Side-chain replacements in a minibinder against a MarR family regulator

The target was a DNA-binding MarR family transcriptional regulator from Halomonadaceae.

Target sequence: MDNNNTKNKKDQKEDSKTKVGFQKFAFFSFDKEGYVMRLRKYETAVRRRIKQLRENKKMVSNKEALQSIEKEIKTLKGKLLNNTDNAVLYYFIEHIDYDNKVDMDKVKKTQKAIADELCLDNAEVSRAFKKLKELNLISFSKSGHALEKIWVSPFILWRGGAGAHYKLMKELREEFRGIPFETKLKAA

Starting binder sequence: MSMKEFLKAALRSLSEEDLKKFLKSIDKKLDEIESSGGKNIPKVLQELFDQLGDLVIRNIVNSP

This is the structural model for those sequences.
Amino acid sequence: MDNNNTKNKKDQKEDSKTKVGFQKFAFFSFDKEGYVMRLRKYETAVRRRIKQLRENKKMVSNKEALQSIEKEIKTLKGKLLNNTDNAVLYYFIEHIDYDNKVDMDKVKKTQKAIADELCLDNAEVSRAFKKLKELNLISFSKSGHALEKIWVSPFILWRGGAGAHYKLMKELREEFRGIPFETKLKAA
Amino acid sequence: MSMKEFLKAALRSLSEEDLKKFLKSIDKKLDEIESSGGKNIPKVLQELFDQLGDLVIRNIVNSP
């Protein structure tokens, strides 16, 4: 951790206190234990909910309620990441660049080529891309089969300029300030 | 696609209660940054992203 923030090598005024902030930021950005812990937090939360539903199922005798609980458990099991999902996600994390963009010069540019490089089944990798996108763990755009841009969710790890992210938080606050909430219709 | 759009999608997915809570946290944390003259930006942003990450995980778990 002897490197400063991305641009502070010329900005020595911040050195008196910035080491603490830089260590925390770098910890989440480059510490594999940091993003591994967040992925385990995700898995634990899903498994805890499944366990809770299994206990609830023991206390219910109504057939429609039992079927509803079993459907919810099946849906939650589908949110657990399998080996292929993790392999794809890790492949992108290893090549993550500033602002959580994947460095497209360092990765294969089709789902098939990625499956070949990881020695994984093509159909499983295709499903992993869809699943990771639906879970908001990655975002990507394609032109035909060619991947153009890939982003990793900032909620797993964060790599970027602190000033740019501060400015972004200000923009989001203003955009969402005072907006009436319509939560009643979201899951109807 | 961009970091901003990623965060907007996450915020739109939150319940009204969670969104209000997070917006209050943004206000508090931005005030901390401004009061410190910008010296604590990485620490404060890390705390915000940790909070949002916890809310996003909860939303994923509870979403049908």
């Amino acid at each position: 951790m002897d490197n400063n923030n991305t641009k502070n090598k010329k900005d020595q005024k911040e050195d008196s206190k910035t080491k603490v902030g830089f260590q925390k930021f770098a910890f989440f950005s480059f510490d594999k234990e940091g993003y591994v812990m967040r992925l385990r937090k995700y898995e634990t939360a899903v498994r805890r909910r499944i366990k809770q539903l299994r206990e609830n199922k023991k206390m219910v005798s109504n057939k429609e309620a039992l079927q509803s609980i079993e459907k919810e458990i099946k849906t939650l099991k589908g949110k657990l990441l399998n080996n292929t999902d993790n392999a794809v996600l890790y492949y992108f994390i290893e090549h993550i660049d500033y602002d959580n963009k994947v460095d497209m010069d360092k990765v294969k540019k089709t789902q098939k080529a990625i499956a070949d490089e990881l020695c994984l089944d093509n159909a499983e990798v295709s499903r992993a891309f869809k699943k990771l996108k639906e879970l908001n763990l990655i975002s990507f755009s394609k032109s035909g089969h060619a991947l153009e841009k890939i982003w990793v969710s900032p909620f797993i790890l964060w790599r970027g300029g602190a000033g740019a992210h501060y400015k972004l938080m200000k923009e989001l606050r203003e955009e969402f300030r005072g907006i009436p909430f319509e939560t009643k219709l979201k899951a109807a | 696609m961009s970091m901003k759009e990623f965060l907007k999608a996450a915020l739109r997915s939150l319940s009204e209660e969670d969104l209000k809570k997070f917006l209050k946290s943004i206000d508090k944390k931005l005030d901390e940054i401004e009061s410190s003259g910008g010296k604590n930006i990485p620490k404060v942003l890390q705390e915000l992203f940790d909070q949002l990450g916890d809310l996003v995980i909860r939303n994923i778990v509870n979403s049908p």

All structures and outcomes described here were computational predictions, and none was tested in the laboratory.

The first round made the replacement P64Q at the binder's C-terminus, where Pro64 had no lasting contact with the target. The predicted stability of the complex was essentially unchanged, and the starting design remained the incumbent, the best design so far. Gln64 lay against the target's Glu72, but a contact at a presumably mobile chain end may have been worth little.

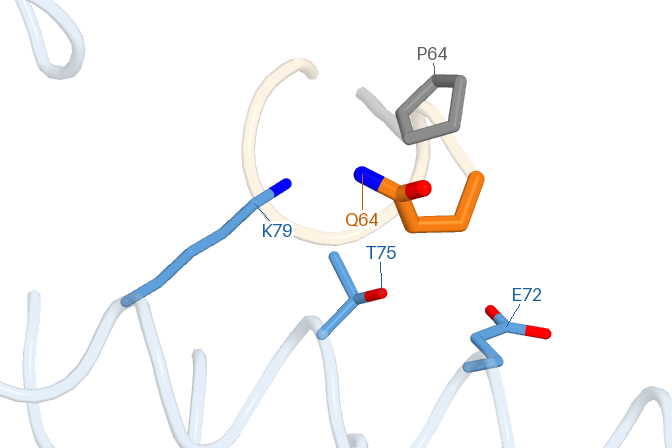
P64Q near target residues Glu72, Thr75 and Lys79, with the old side chain in gray, the new one in orange and the target's residues in blue. These views use one predicted model apiece and draw its polar contacts as dashes; the text goes by what most predictions agree on, which may be fewer bonds.

Round two introduced I41M in the binder's third helix, where Ile41 touched the target's Ala162. The replacement was predicted to stabilize the complex and was carried forward. Met41 kept that contact and also reached the target's Phe22 and Tyr166, suggesting that a longer, flexible side chain could settle against aromatic rings that the branched isoleucine missed.

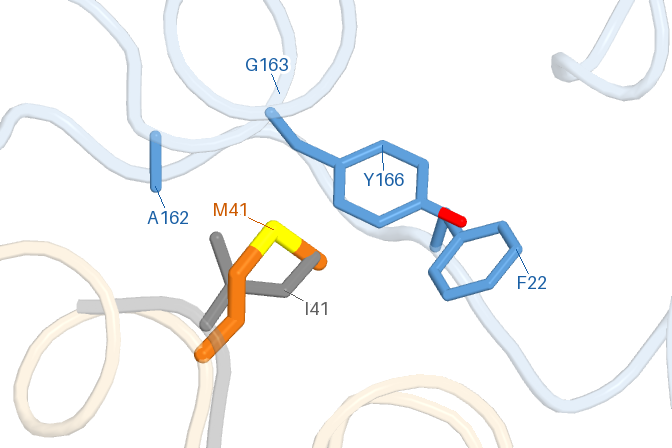
I41M with target residues Phe22, Ala162 and Tyr166, the old binder superimposed on the new pose.

In round three, Q46E placed a negative charge on the third helix, at a glutamine that then had no steady target partner. The variant was neither a better nor a poorer predicted binder and was set aside. The binder's Glu46 and Phe49 both met the target's Phe30, although an aromatic ring probably offered a carboxylate little reward.

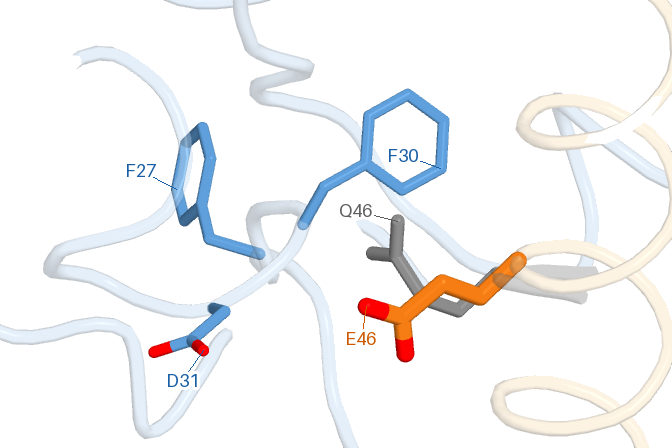
Q46E beside target residues Phe27, Phe30 and Asp31.

Round four combined K4N+L30E. In the binder's first helix, Lys4 touched the target's Leu168 and formed salt bridges with its Glu171 and Glu175; in the second, Leu30 rested on the target's Tyr166, Lys170 and Arg173. The pair was predicted to destabilize the complex and was discarded. Asn4 kept only Leu168, while Glu30 exchanged the leucine's packing for a salt bridge to Arg173. Lost charge pairing, lost nonpolar contact or both could have been responsible.

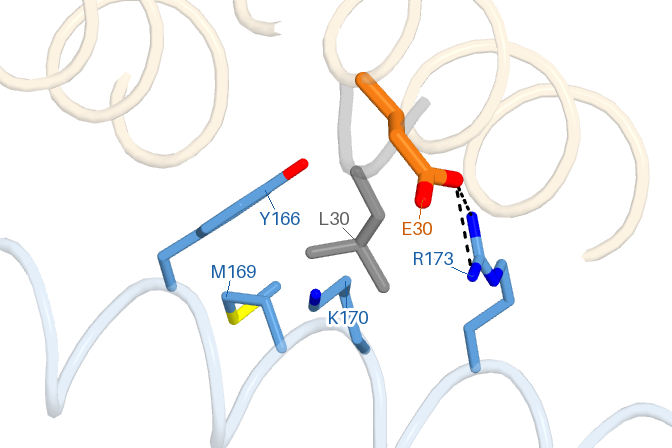
L30E among target residues Tyr166, Met169, Lys170 and Arg173.

P42G, in round five, removed a third-helix proline that only grazed the target's Ala162. Predicted binding hardly moved, and the incumbent stood. Gly42 merely brushed the target's Phe30 and Ala162, consistent with a peripheral position that contributed little either way.

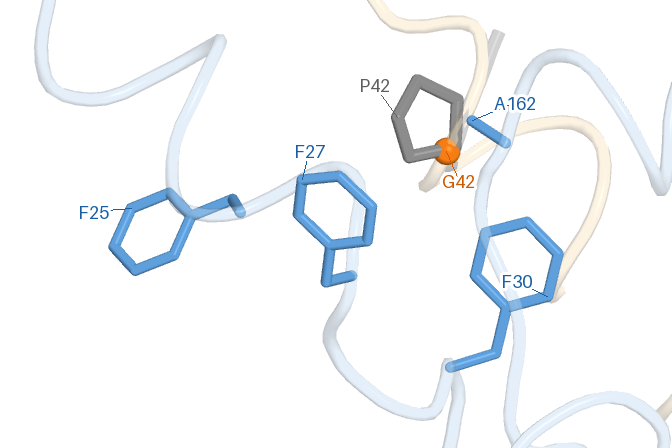
P42G near target residues Phe25, Phe27, Phe30 and Ala162.

Round six tested M3L+F49Y. The binder's Met3, in the first helix, lay against the target's Asp99, Asn100 and Pro154, and its Phe49, in the third, against the target's Trp158 and His165. The result was a better predicted binder, and both replacements joined Met41 in the incumbent. On the target, Leu3 contacted Asp99, Pro154 and Leu168, while Tyr49 kept the phenylalanine's partners, added Pro154 and Met169, and hydrogen-bonded to His165. A hydroxyl that found a partner without sacrificing ring packing offered a plausible explanation, but neither replacement was tried alone, so the credit could not be assigned.

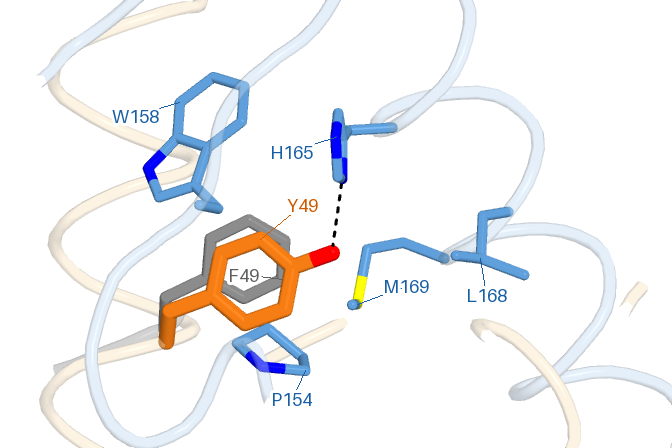
F49Y among target residues Pro154, Trp158, His165 and Met169.

In round seven, G38L+I57W altered a loop glycine with no persistent target contact and a third-helix isoleucine that touched the target's Lys41, Tyr42 and Phe155. The complex was predicted to be about as stable as before, and neither replacement was kept. Leu38 found no partner, whereas Trp57 lay against the target's Arg38, Tyr42 and Phe155. The binder's Ile60 switched from the target's Tyr42 to its Leu135, so the larger ring may have mostly redistributed the packing.

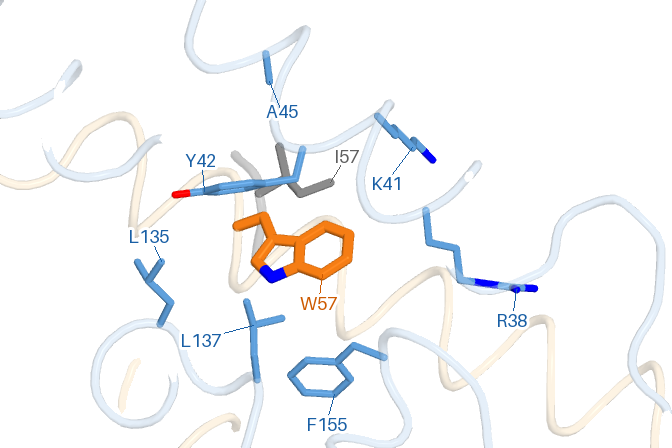
I57W with target residues Arg38, Lys41, Tyr42 and Phe155.

Round eight tried L45I in the third helix, where Leu45 sat among the target's Trp158, Ala162, His165 and Tyr166. This gave a comparable predicted binder, and leucine stayed. Ile45 lost Ala162 but held the aromatic residues, which apparently accepted either isomer.

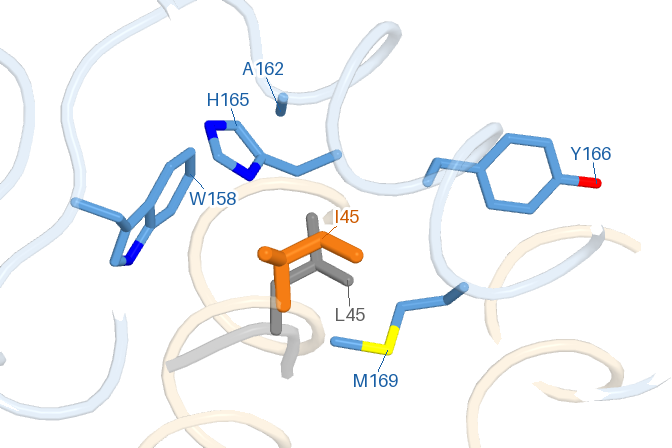
L45I among target residues Trp158, Ala162, His165 and Tyr166.

R12M+E16P followed in round nine. Arg12 of the binder's first helix leaned on the target's Phe176, and Glu16 of the second on the target's Phe181. Together the replacements were predicted neither to stabilize nor to destabilize the complex appreciably, and they were dropped. Met12 retained Phe176 and added the target's Leu185, while Pro16 made no steady contact. A gain and a loss may have cancelled, or both sites may have mattered little.

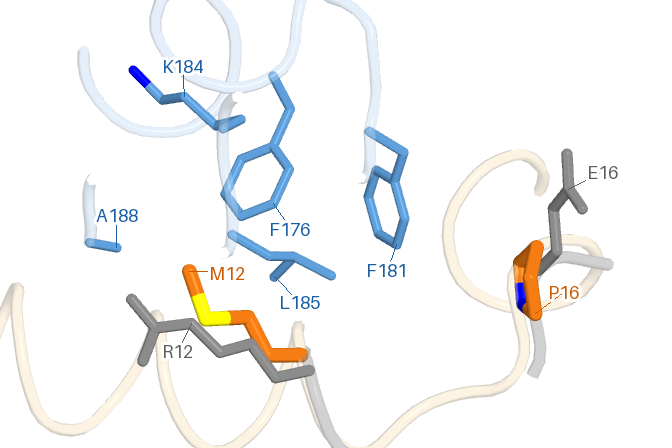
R12M+E16P near target residues Phe176, Phe181 and Leu185.

Round ten made F6M in the first helix, where Phe6 was surrounded by the target's Asn136, Ile138, Ser139, Val152, Ser153 and Pro154. Methionine was predicted to stabilize the complex, and this variant became the incumbent. Met6 exchanged Pro154 for the target's Trp151, kept the other neighbours and gained a backbone hydrogen bond to Asn136. Its flexible chain probably fitted this partly polar pocket more comfortably than a rigid ring.

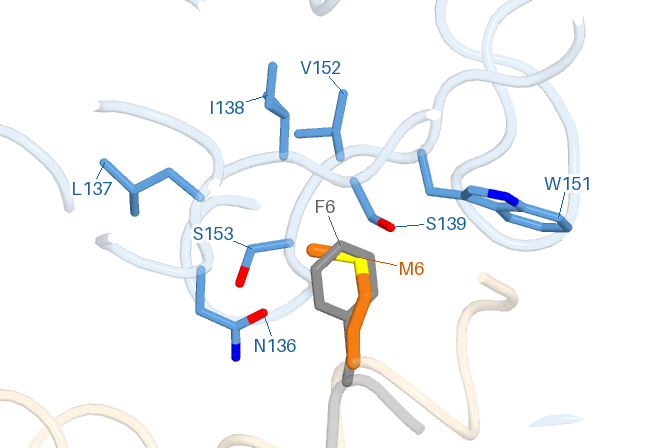
F6M among target residues Asn136, Ile138, Ser139, Trp151, Val152 and Ser153.

Round eleven paired D27N+V61I. The binder's Asp27, in the second helix, formed a salt bridge with the target's Arg173, and its Val61, late in the third, touched the target's Ala45, Val46 and Arg49. A poorer predicted binder resulted, leaving the incumbent in place. Asn27 still touched Arg173 but could not pair charges with it, and Ile61 had the same neighbours as valine. The missing salt bridge was the more visible cause, although crowding by isoleucine could not be excluded.

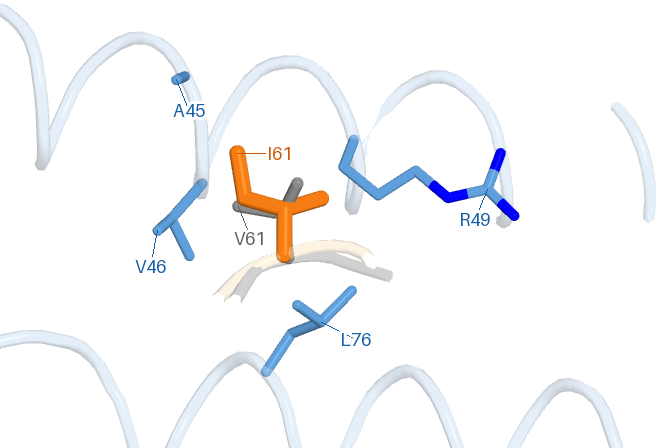
V61I beside target residues Ala45, Val46, Arg49 and Leu76.

With M6Y, round twelve returned to the binder's Met6, lodged between the target segments around Ile138 and Val152. The replacement was predicted to destabilize the complex and was rejected. Tyr6 hydrogen-bonded to the backbone of the target's Asn136 and touched its Pro154, but lost its Trp151 and Val152. As with phenylalanine, a ring seemed to suit the pocket less well than methionine, even with a hydrogen bond available.

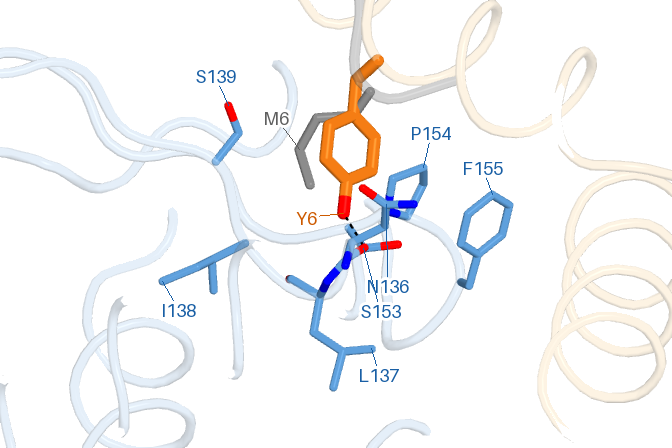
M6Y among target residues Asn136, Ile138, Ser139, Ser153 and Pro154.

Round thirteen repeated L45I, now in the design carrying Met6, where the binder's Leu45 still met the target's Trp158, Ala162, His165 and Tyr166. Predicted stability again stayed level, and leucine was retained. Ile45 once more gave up only Ala162 among these, supporting the inference that branching mattered little here.

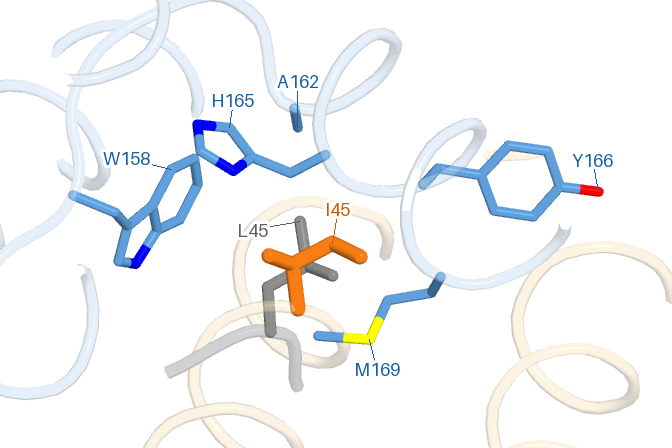
L45I with target residues Trp158, Ala162, His165, Tyr166 and Met169.

In round fourteen, L23Y enlarged a second-helix residue resting on the target's Phe176. The variant was a similar predicted binder and was not adopted. Tyr23 touched only the same phenylalanine, so its extra bulk apparently went unused.

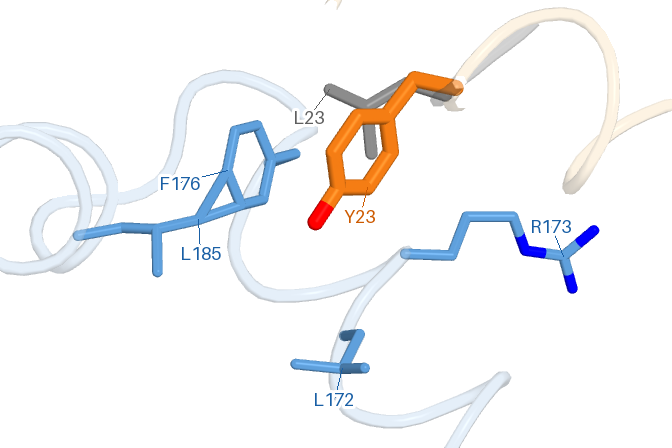
L23Y near target residues Leu172, Arg173, Phe176 and Leu185.

Round fifteen introduced L30Y farther along that helix, where Leu30 lay against the target's Tyr166, Met169, Lys170 and Arg173. It was predicted to destabilize the complex severely and was discarded. Tyr30 hydrogen-bonded to the backbone of Tyr166 but lost Arg173. The binder's Glu34 and Met41 also stopped packing against Tyr166, and its Leu48 left Met169. Although some contacts formed elsewhere, accommodating the long, polar-tipped ring may have disturbed the surrounding interface.

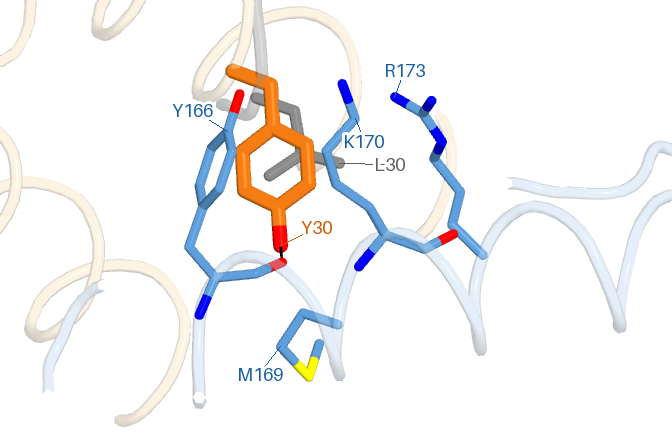
L30Y among target residues Tyr166, Met169, Lys170 and Arg173.

Round sixteen, L30F+D50N, changed the same leucine together with the binder's Asp50, a third-helix residue salt-bridged to the target's Arg38. Predicted binding was about equal to that of the incumbent, which was kept. Phe30 preserved all the leucine's partners, while Asn50 scarcely reached Arg38. Unless opposing effects cancelled, this salt bridge was dispensable, and tyrosine's difficulty at position 30 came more from its hydroxyl than from its ring.

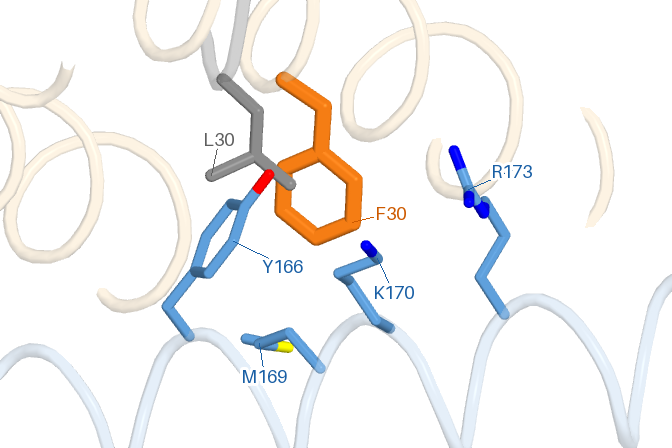
L30F among target residues Tyr166, Met169, Lys170 and Arg173.

Round seventeen made M6S+A9F in the binder's first helix, where Met6 filled its pocket beside the target's Ile138 and Val152, and Ala9 lightly touched the target's Asn136. This was a poorer predicted binder and was not retained. Ser6 made only faint contact with the target's Trp151 and Pro154, while Phe9 lay on the target's Asn136 and Ser139. The added ring probably failed to make up for a largely vacated pocket, though the two effects were not separated.

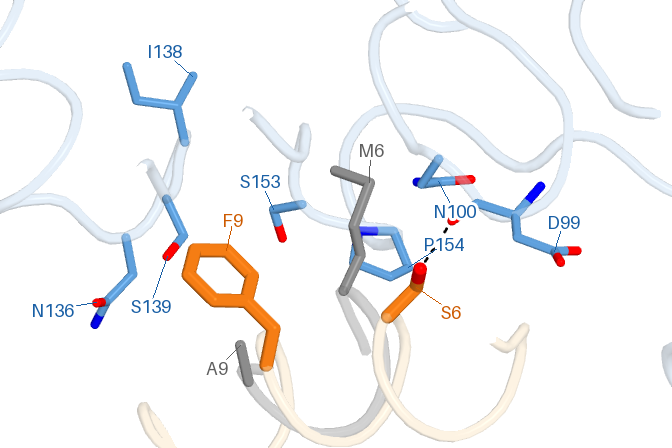
M6S+A9F with target residues Asn136, Ile138, Ser139 and Pro154, the old binder superimposed on the new pose.

The best design overall was therefore the incumbent from round ten, carrying M3L+F6M+I41M+F49Y. It was a far better predicted binder than the starting design, and its interface was modelled with confidence.

Final binder sequence: MSLKEMLKAALRSLSEEDLKKFLKSIDKKLDEIESSGGKNMPKVLQELYDQLGDLVIRNIVNSP

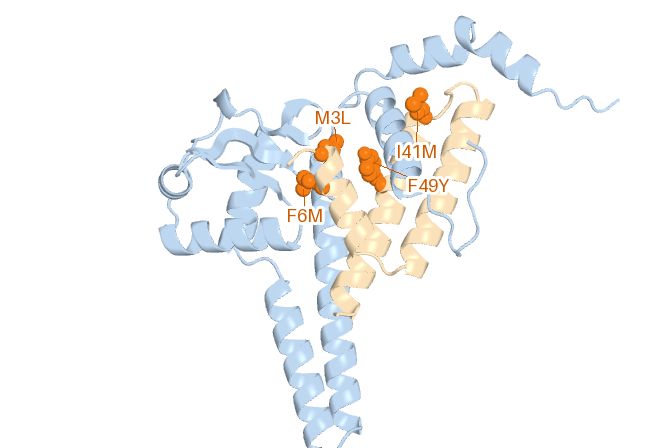
The whole final complex, with the target in pale blue, the binder in pale orange and the side chains of M3L+F6M+I41M+F49Y as orange spheres.

Taken together, the predictions favored a mainly nonpolar binder face with closely fitted side chains. Methionine was preferred at binder position 6, in the pocket lined by the target's Ile138, Trp151 and Val152, and at position 41, reaching the target's Phe22 and Tyr166. The binder's Leu3 and Tyr49 were favored as a pair, the tyrosine combining aromatic packing with a hydrogen bond to the target's His165. Position 30 appeared to need a nonpolar residue such as leucine or phenylalanine, and position 45 accepted leucine or isoleucine. The binder's Leu7, Ala10, Leu11, Leu19, Leu52 and Val56 covered the target's Phe155, Leu172 and Phe176, but were never varied.

Around this core, the predictions favored keeping a positive charge at binder position 4, facing the target's Glu171 and Glu175, and a negative one at position 27, facing its Arg173, although both inferences rested on paired replacements. They argued most strongly against tyrosine at position 30, also against aromatic rings at position 6, and, less certainly, against glutamate at 30 and serine at 6. Extra bulk or new contacts at the margins brought no predicted benefit, and new polar bonds did not rescue variants that gave up established packing.